An asparagine on a beta strand, a polar residue among largely hydrophobic neighbors, marked this site on a DUF302 domain-containing protein from Archaeoglobaceae. The binder was a helical miniprotein of 65 residues.

Target sequence: MVGYGKVVDLGFDEAVERVKERLAEEGFSVVCEIDVGKTIREKIGKEIGRYVILGACNPHHSFNVLSANREFGLLMPCNVVVYSLDDGVHISAITPLALAQQFGDERITETAGEVEESLKRVIDSI

Starting binder: SSDLTEADRKAIQEMTAMISAALLNEDGRNGFTVEDALEFLDVEAEEGLPPRFVERFREILEAAR

A model of the two together, with the target as the first chain:
Amino acid sequence: MVGYGKVVDLGFDEAVERVKERLAEEGFSVVCEIDVGKTIREKIGKEIGRYVILGACNPHHSFNVLSANREFGLLMPCNVVVYSLDDGVHISAITPLALAQQFGDERITETAGEVEESLKRVIDSI
Amino acid sequence: SSDLTEADRKAIQEMTAMISAALLNEDGRNGFTVEDALEFLDVEAEEGLPPRFVERFREILEAAR
């Protein structure tokens, strides 16, 4: 299991804004927003509907992982996805611990666990 | 580091997003699989993404199969 999420009874744009608000409350800044639906269509010709990824960054956690391995910083915006299906708008956060374990560094793994718990609180609060 | 071009930075951001989409597609409902992410990675490699990132991304995706 590499994600934590739920289906919400919100419009797509409203869900995106709510995720941003709750991320800010947990100390994250949204540093990028990627229209995945457009990117996938352009690069591999598939249609997946409305799909946005929000890259979230917490300065304290970012400092800790960059101190351990600077290249990890290019992979560290913690992604929260928002996408529409027939049963509603889905929101999910990547759970970074599984990805962090592949780097074999205890400092990165410890920080990833803290980030994961913060992201779970974000999702639970929506 | 400072050796990355703007195009490289964009490709890395897009690849991270594609990995997230594939890993979060547990029930298959969003239609984007780990195999699709690997295809996307092959396109990025052909477009010049440095091999060290291609290898790392591939390792992450292969571990998720």
């Amino acid at each position: 299991m590499v994600g934590y999420g739920k289906v919400v009874d919100l419009g797509f744009d409203e869900a995106v804004e709510r995720v941003k608000e709750r991320l800010a409350e947990e100390g994250f800044s949204v540093v990028c927003e990627i229209d995945v639906g457009k990117t996938i269509r352009e690069k591999i010709g598939k249609e997946i509907g409305r799909y946005v990824i929000l890259g979230a960054c917490n300065p304290h956690h970012s400092f800790n992982v960059l101190s351990a391995n600077r290249e990890f910083g290019l992979l560290m915006p913690c992604n929260v996805v928002v996408y529409s299906l027939d049963d509603g708008v889905h929101i999910s956060a990547i759970t970074p611990l599984a990805l962090a374990q592949q780097f074999g560094d205890e400092r990165i793994t410890e920080t990833a666990g803290e980030v994961e718990e913060s992201l779970k609180r974000v999702i639970d609060s929506i | 580091s400072s050796d990355l071009t703007e195009a490289d930075r964009k490709a890395i951001q897009e690849m991270t997003a594609m990995i997230s989409a594939a890993l979060l597609n547990e029930d298959g409902r969003n239609g984007f699989t780990v195999e699709d992410a690997l295809e996307f990675l092959d396109v990025e490699a052909e477009e010049g993404l440095p091999p060290r990132f291609v290898e790392r991304f591939r390792e992450i995706l292969e571990a998720a199969r």

Every structure and change in binding described here was computed, and none was measured. At the start, the binder's first helix lay against the target's strands, including that asparagine, Asn79. The following loop and second helix met the target's Ile40, Lys43, Ile44 and Lys46, and the third helix touched its Leu74. Each variant was made from the incumbent, the best design so far, and compared with it.

Alanine in place of the binder's Arg56 ranked worse, and the starting design stayed. This third-helix arginine had only grazed the target's Gln102 and Phe103, yet the variant had no reliable pose. Such faint contacts did little to explain the loss.

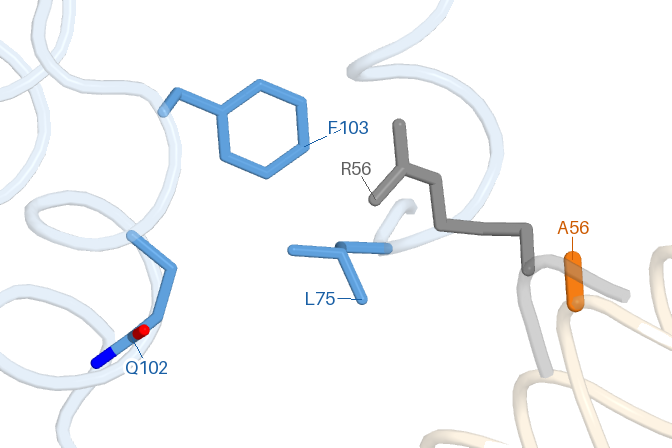
Alanine in place of Arg56 near the target's Leu75, Gln102 and Phe103, with the old side chain gray, the new one orange and target residues blue, as in all close-ups. The close-ups each come from a single predicted structure, whose polar contacts are dashed; the text follows the consensus of the predictions, so the two can differ.

Threonine in place of Asn30, in the binder's loop, was favored by the calculation and became the incumbent. Both residues rested against the target's Tyr51 and Tyr83, but threonine's methyl group may have suited the aromatic rings better. Elsewhere, the binder's Gln13 reached the target's Cys32 and Ile34, Arg29 gained a salt bridge to Asp86, and Ala17 lost contact with Ile53.

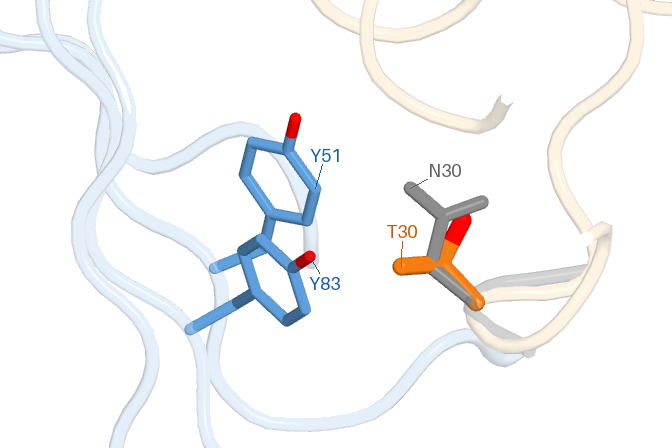
Threonine in place of Asn30, beside the target's Tyr51 and Tyr83.

With isoleucine in place of Ala21 and glutamate in place of Arg56, the design scored far below the incumbent. The alanine had touched the target's Tyr51 and the arginine its Leu74. No dependable pose remained, and neither swap could be blamed separately.

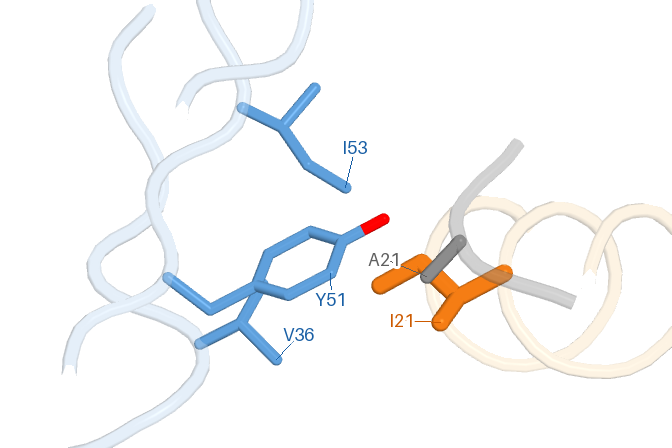
Isoleucine in place of Ala21, near the target's Val36, Tyr51 and Ile53.

Leucine in place of Ala17 was strongly disfavored. This first-helix alanine had sat lightly against the target's Ile34, Val36, Ile53 and Asn79. The variant could not be placed with confidence, perhaps because there was room here only for a small side chain.

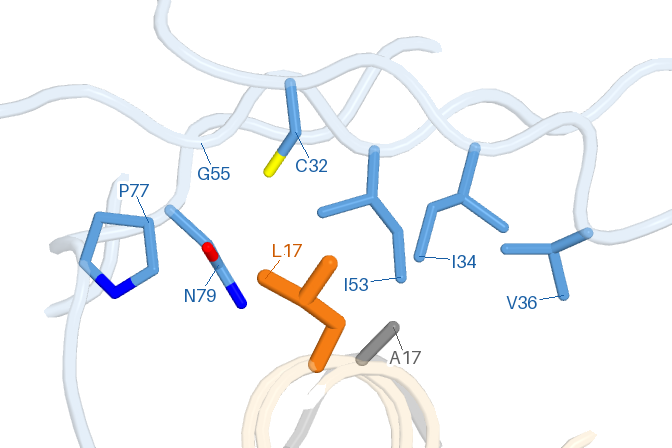
Leucine in place of Ala17, among the target's Ile34, Val36, Ile53 and Asn79.

Glutamate in place of both Gln13 and Arg29 ranked far worse. The glutamine had lain against the target's Cys32 and Ile34, while the arginine had touched Leu85 and formed salt bridges with Asp86 and Asp87. Repulsion from those aspartates was a plausible reason why no convincing pose emerged, although the swaps were not separated.

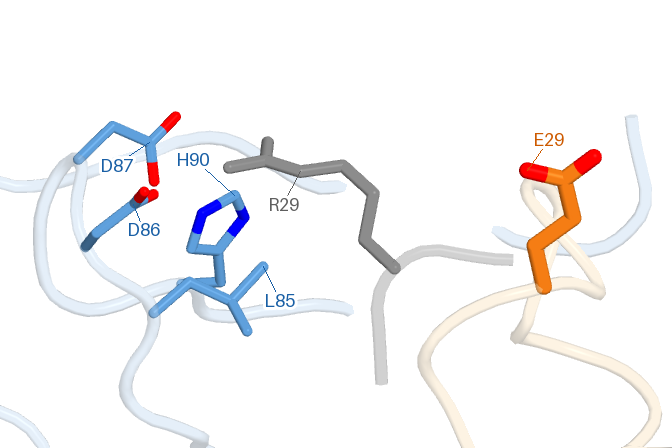
Glutamate in place of Arg29 near the target's Leu85, Asp86 and Asp87, with the variant laid onto the earlier design's pose.

The modelled interface improved with asparagine in place of Thr16, and the swap was kept. This first-helix threonine had hydrogen-bonded to the backbone of the target's Leu74 and leaned on Leu75. Asparagine bonded to the backbones of both leucines and reached Asn79 through its side chain and its own backbone. An amide can donate and accept hydrogen bonds at once, which probably suited this polar patch.

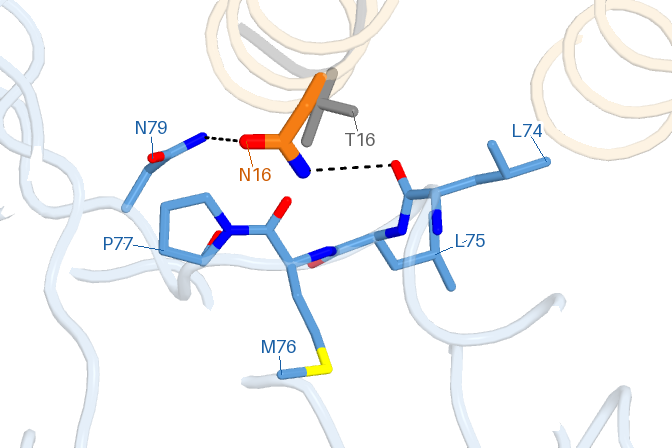
Asparagine in place of Thr16, beside the target's Leu74, Leu75 and Asn79.

Tryptophan in place of Arg56 scored far below the incumbent, in which the arginine formed a salt bridge with the target's Glu71 and touched Leu74 and Phe103. The variant had no trustworthy pose. A rigid indole may have fitted poorly, and it offered the glutamate no positive charge.

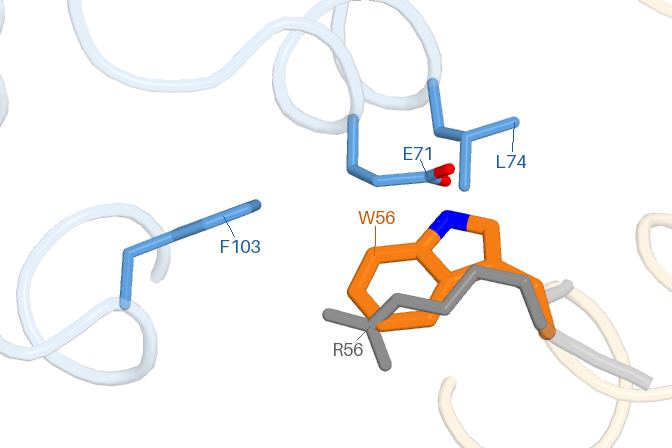
Tryptophan in place of Arg56, near the target's Glu71, Leu74 and Phe103.

Phenylalanine in place of Ile12, tyrosine in place of Leu24 and glutamate in place of Asp36 were together heavily disfavored. Ile12 had touched the target's Leu74, Asp36 had paired with its Lys46, and Leu24 had nestled among its Gly3, Val81, Ser92, Ala93 and Ile94. Crowding in that hollow might explain the lack of a credible pose, but all three side chains had grown.

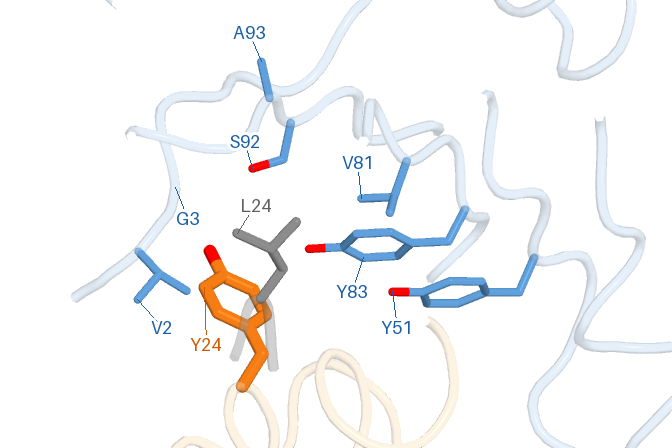
Tyrosine in place of Leu24, near the target's Gly3, Val81, Ser92 and Ala93.

Threonine in place of Ser20, with isoleucine in place of Ala21, ranked better, and both were carried forward. Threonine preserved the hydrogen bond to the target's Asn79 and added packing against Ile53 and Ile94, presumably helped by its methyl group. Isoleucine stayed on Tyr51. Some contacts lapsed, including a bond from the binder's Asn16 to Asn79. Isoleucine was thus acceptable in this setting, which cast suspicion on the glutamate in its earlier pairing.

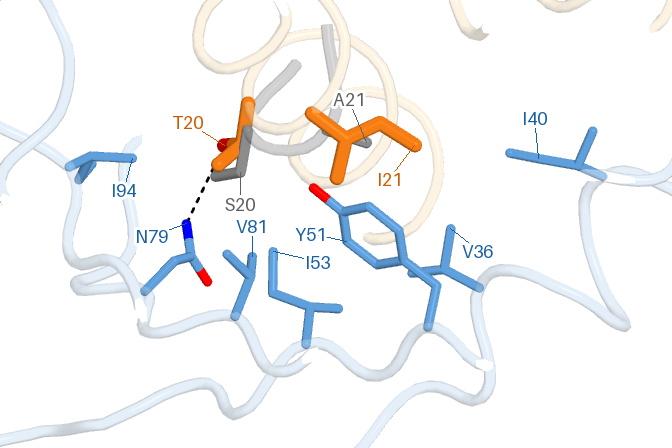
Threonine in place of Ser20 and isoleucine in place of Ala21, near the target's Tyr51, Ile53, Asn79 and Ile94.

With methionine in place of Thr30, the modelled interface deteriorated. The target's Tyr51 and Tyr83 remained in contact, and the binder even gained interactions elsewhere with Asn79 and Leu75, so the contacts did not explain the result. A compact, branched residue may have held the loop better than a flexible one.

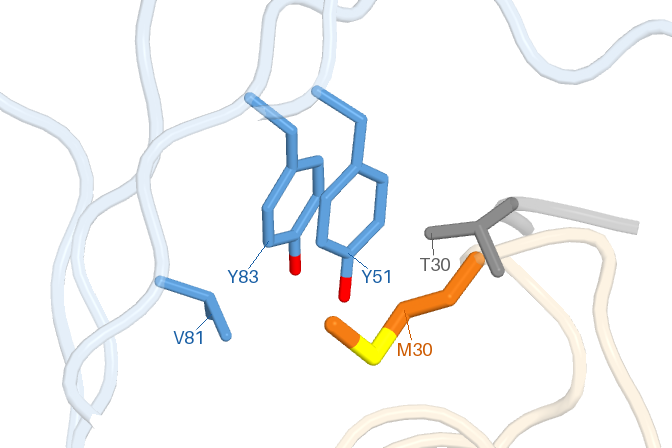
Methionine in place of Thr30, by the target's Tyr51, Val81 and Tyr83.

A variant with phenylalanine in place of Leu24 and proline in place of Glu39 ranked far worse. The leucine had fitted against the target's Val2, Val81 and Ile94, and the glutamate against its Ile44. No reliable pose was found. The ring could have overfilled the hollow, or proline could have disrupted the binder's second helix.

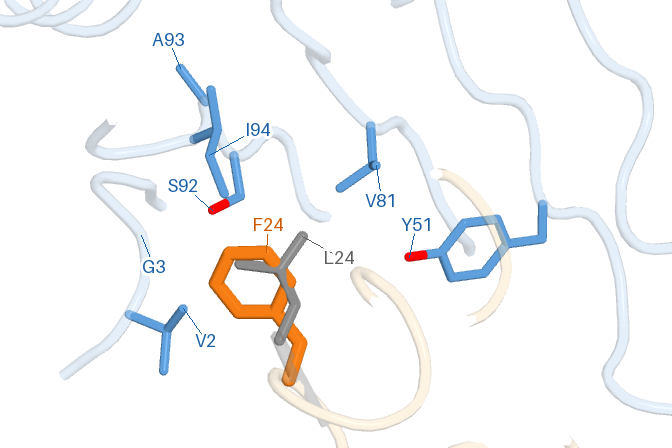
Phenylalanine in place of Leu24, near the target's Val2, Val81 and Ile94.

The calculation strongly disfavored tryptophan in place of Phe32. Either loop residue reached the target's Ile40, but the binder lost packing from Thr20 to Ile94, Leu24 to Val2 and Asp36 to Lys46. New contacts with the target's Thr39, Lys43 and Asn79 did not compensate. The larger ring may have nudged the binder out of its seat.

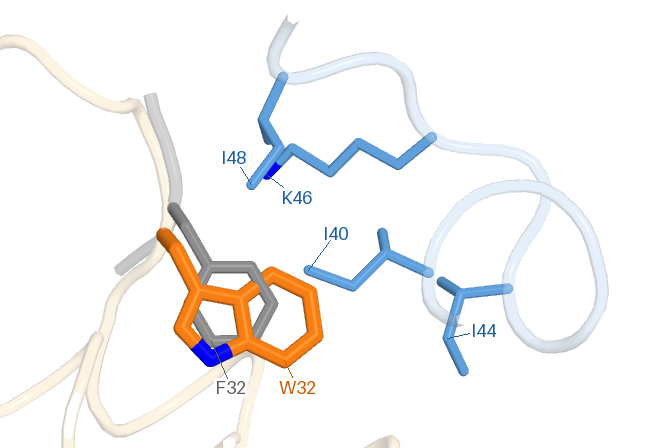
Tryptophan in place of Phe32, near the target's Ile40, Ile44, Lys46 and Ile48.

Isoleucine in place of Glu14, valine in place of Ile21 and asparagine in place of Leu24 scored far below the incumbent. Position 14 traded the target's Thr39 for Ile34, and valine stayed on Tyr51. Asparagine left Val81 and Ile94 and only brushed Met1 and Val2, while the binder's Thr20 lost its hydrophobic packing. A polar residue in the hollow seemed the likeliest cause, though it was not tested alone.

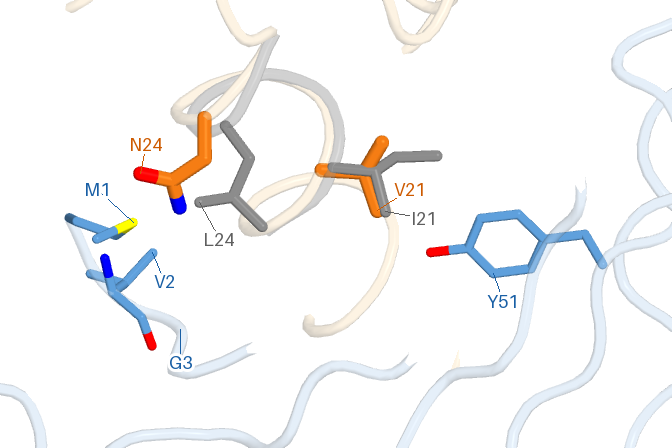
Asparagine in place of Leu24 and valine in place of Ile21 near the target's Met1, Val2 and Tyr51, with the old binder laid onto the new pose.

Valine in place of Ala22, alanine in place of Arg56 and arginine in place of Glu59 ranked better and made the new incumbent. Positions 22 and 59 had no steady target contact before or after, and position 56 went from packing against the target's Phe72 to grazing Glu71. The binder's Leu23 regained Ile94 and Phe32 reached Ile48, while Ala17 lost Ile53 and Leu24 lost Val2. Since alanine at 56 had ranked worse alone in the starting design, its effect apparently depended on context. The new arginine may have replaced the lost charge.

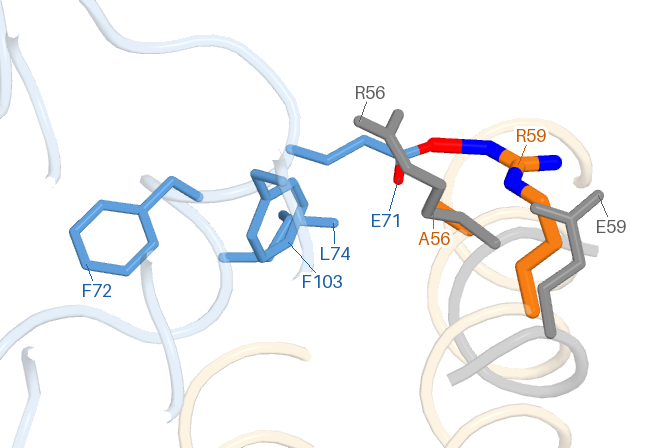
Alanine in place of Arg56 and arginine in place of Glu59, near the target's Glu71, Phe72, Leu74 and Phe103.

The calculation favored glycine in place of Ser2, aspartate in place of Asn25 and glutamate in place of Leu38, and all were retained. None of these positions steadily touched the target, so any effect was probably indirect. In the third helix, Ile60 gained the target's Glu71 and Leu74 and Ala63 gained Phe103, while the binder's Asn16 lost packing against Leu75.

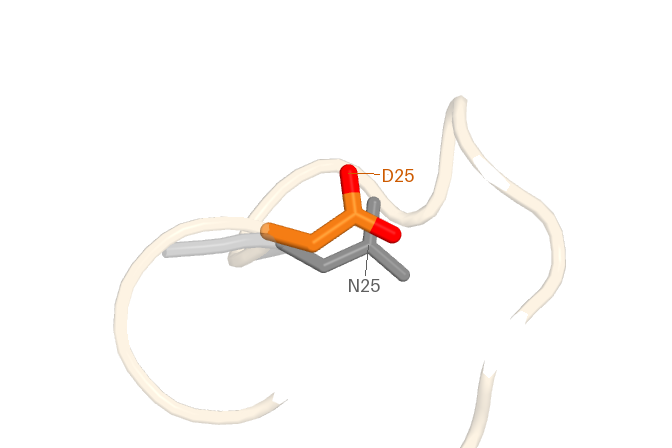
Aspartate in place of Asn25, with no target residue close enough to be drawn.

Histidine in place of Leu23, lysine in place of Arg29 and serine in place of Glu39 ranked far worse. Histidine kept the target's Val2 but exchanged Ile94 and Phe103 for Leu99. Lysine stayed on Leu85 without the salt bridges to Asp86 and Asp87, and serine scarcely reached Ile44. The third helix also lost contacts with Glu71 and Leu74. Any of the swaps could have contributed.

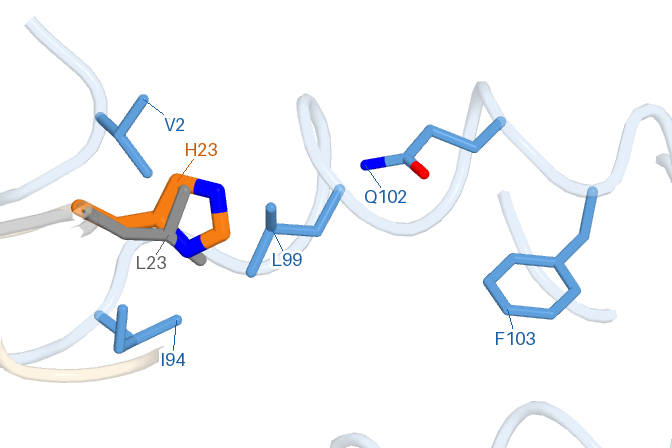
Histidine in place of Leu23, near the target's Val2, Ile94, Leu99 and Phe103.

The best design overall was therefore the incumbent that had acquired Gly2, Asp25 and Glu38. It also carried Asn16, Thr20, Ile21, Val22, Thr30, Ala56 and Arg59. It ranked far better than the start, with a confidently predicted interface in which Arg59 formed a salt bridge with the target's Glu71.

Final binder: SGDLTEADRKAIQEMNAMITIVLLDEDGRTGFTVEDAEEFLDVEAEEGLPPRFVEAFRRILEAAR

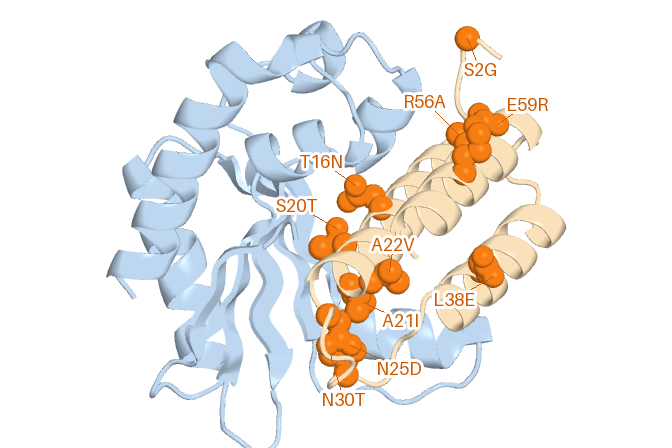
The whole final complex, with the target pale blue, the binder pale orange and side chains that differ from the start as orange spheres.

The predictions favored a first helix that met the target's Asn79 and nearby backbone with compact hydrogen-bonding residues, Asn16 and Thr20. Around them, the preferred binder had a small Ala17, Ile21 against the target's Tyr51, and Leu23 and Leu24 against its Ile94. In the loop, Thr30 suited the target's tyrosines and Phe32 its Ile40. Charges were complementary: the binder's Arg29 faced Asp86 and Asp87, its Asp36, Glu44 and Glu47 faced Lys46 and Lys43, and its Arg59 faced Glu71. Phe53, Phe57 and Ile60 of the third helix covered the target's Leu74.

The clearest swaps to avoid, by these predictions, were leucine at binder position 17, methionine at 30 and tryptophan at 32 or 56. Aromatic or polar replacements for Leu24, histidine at 23 and substitutes for Arg29 were also disfavored, but only ever alongside other swaps.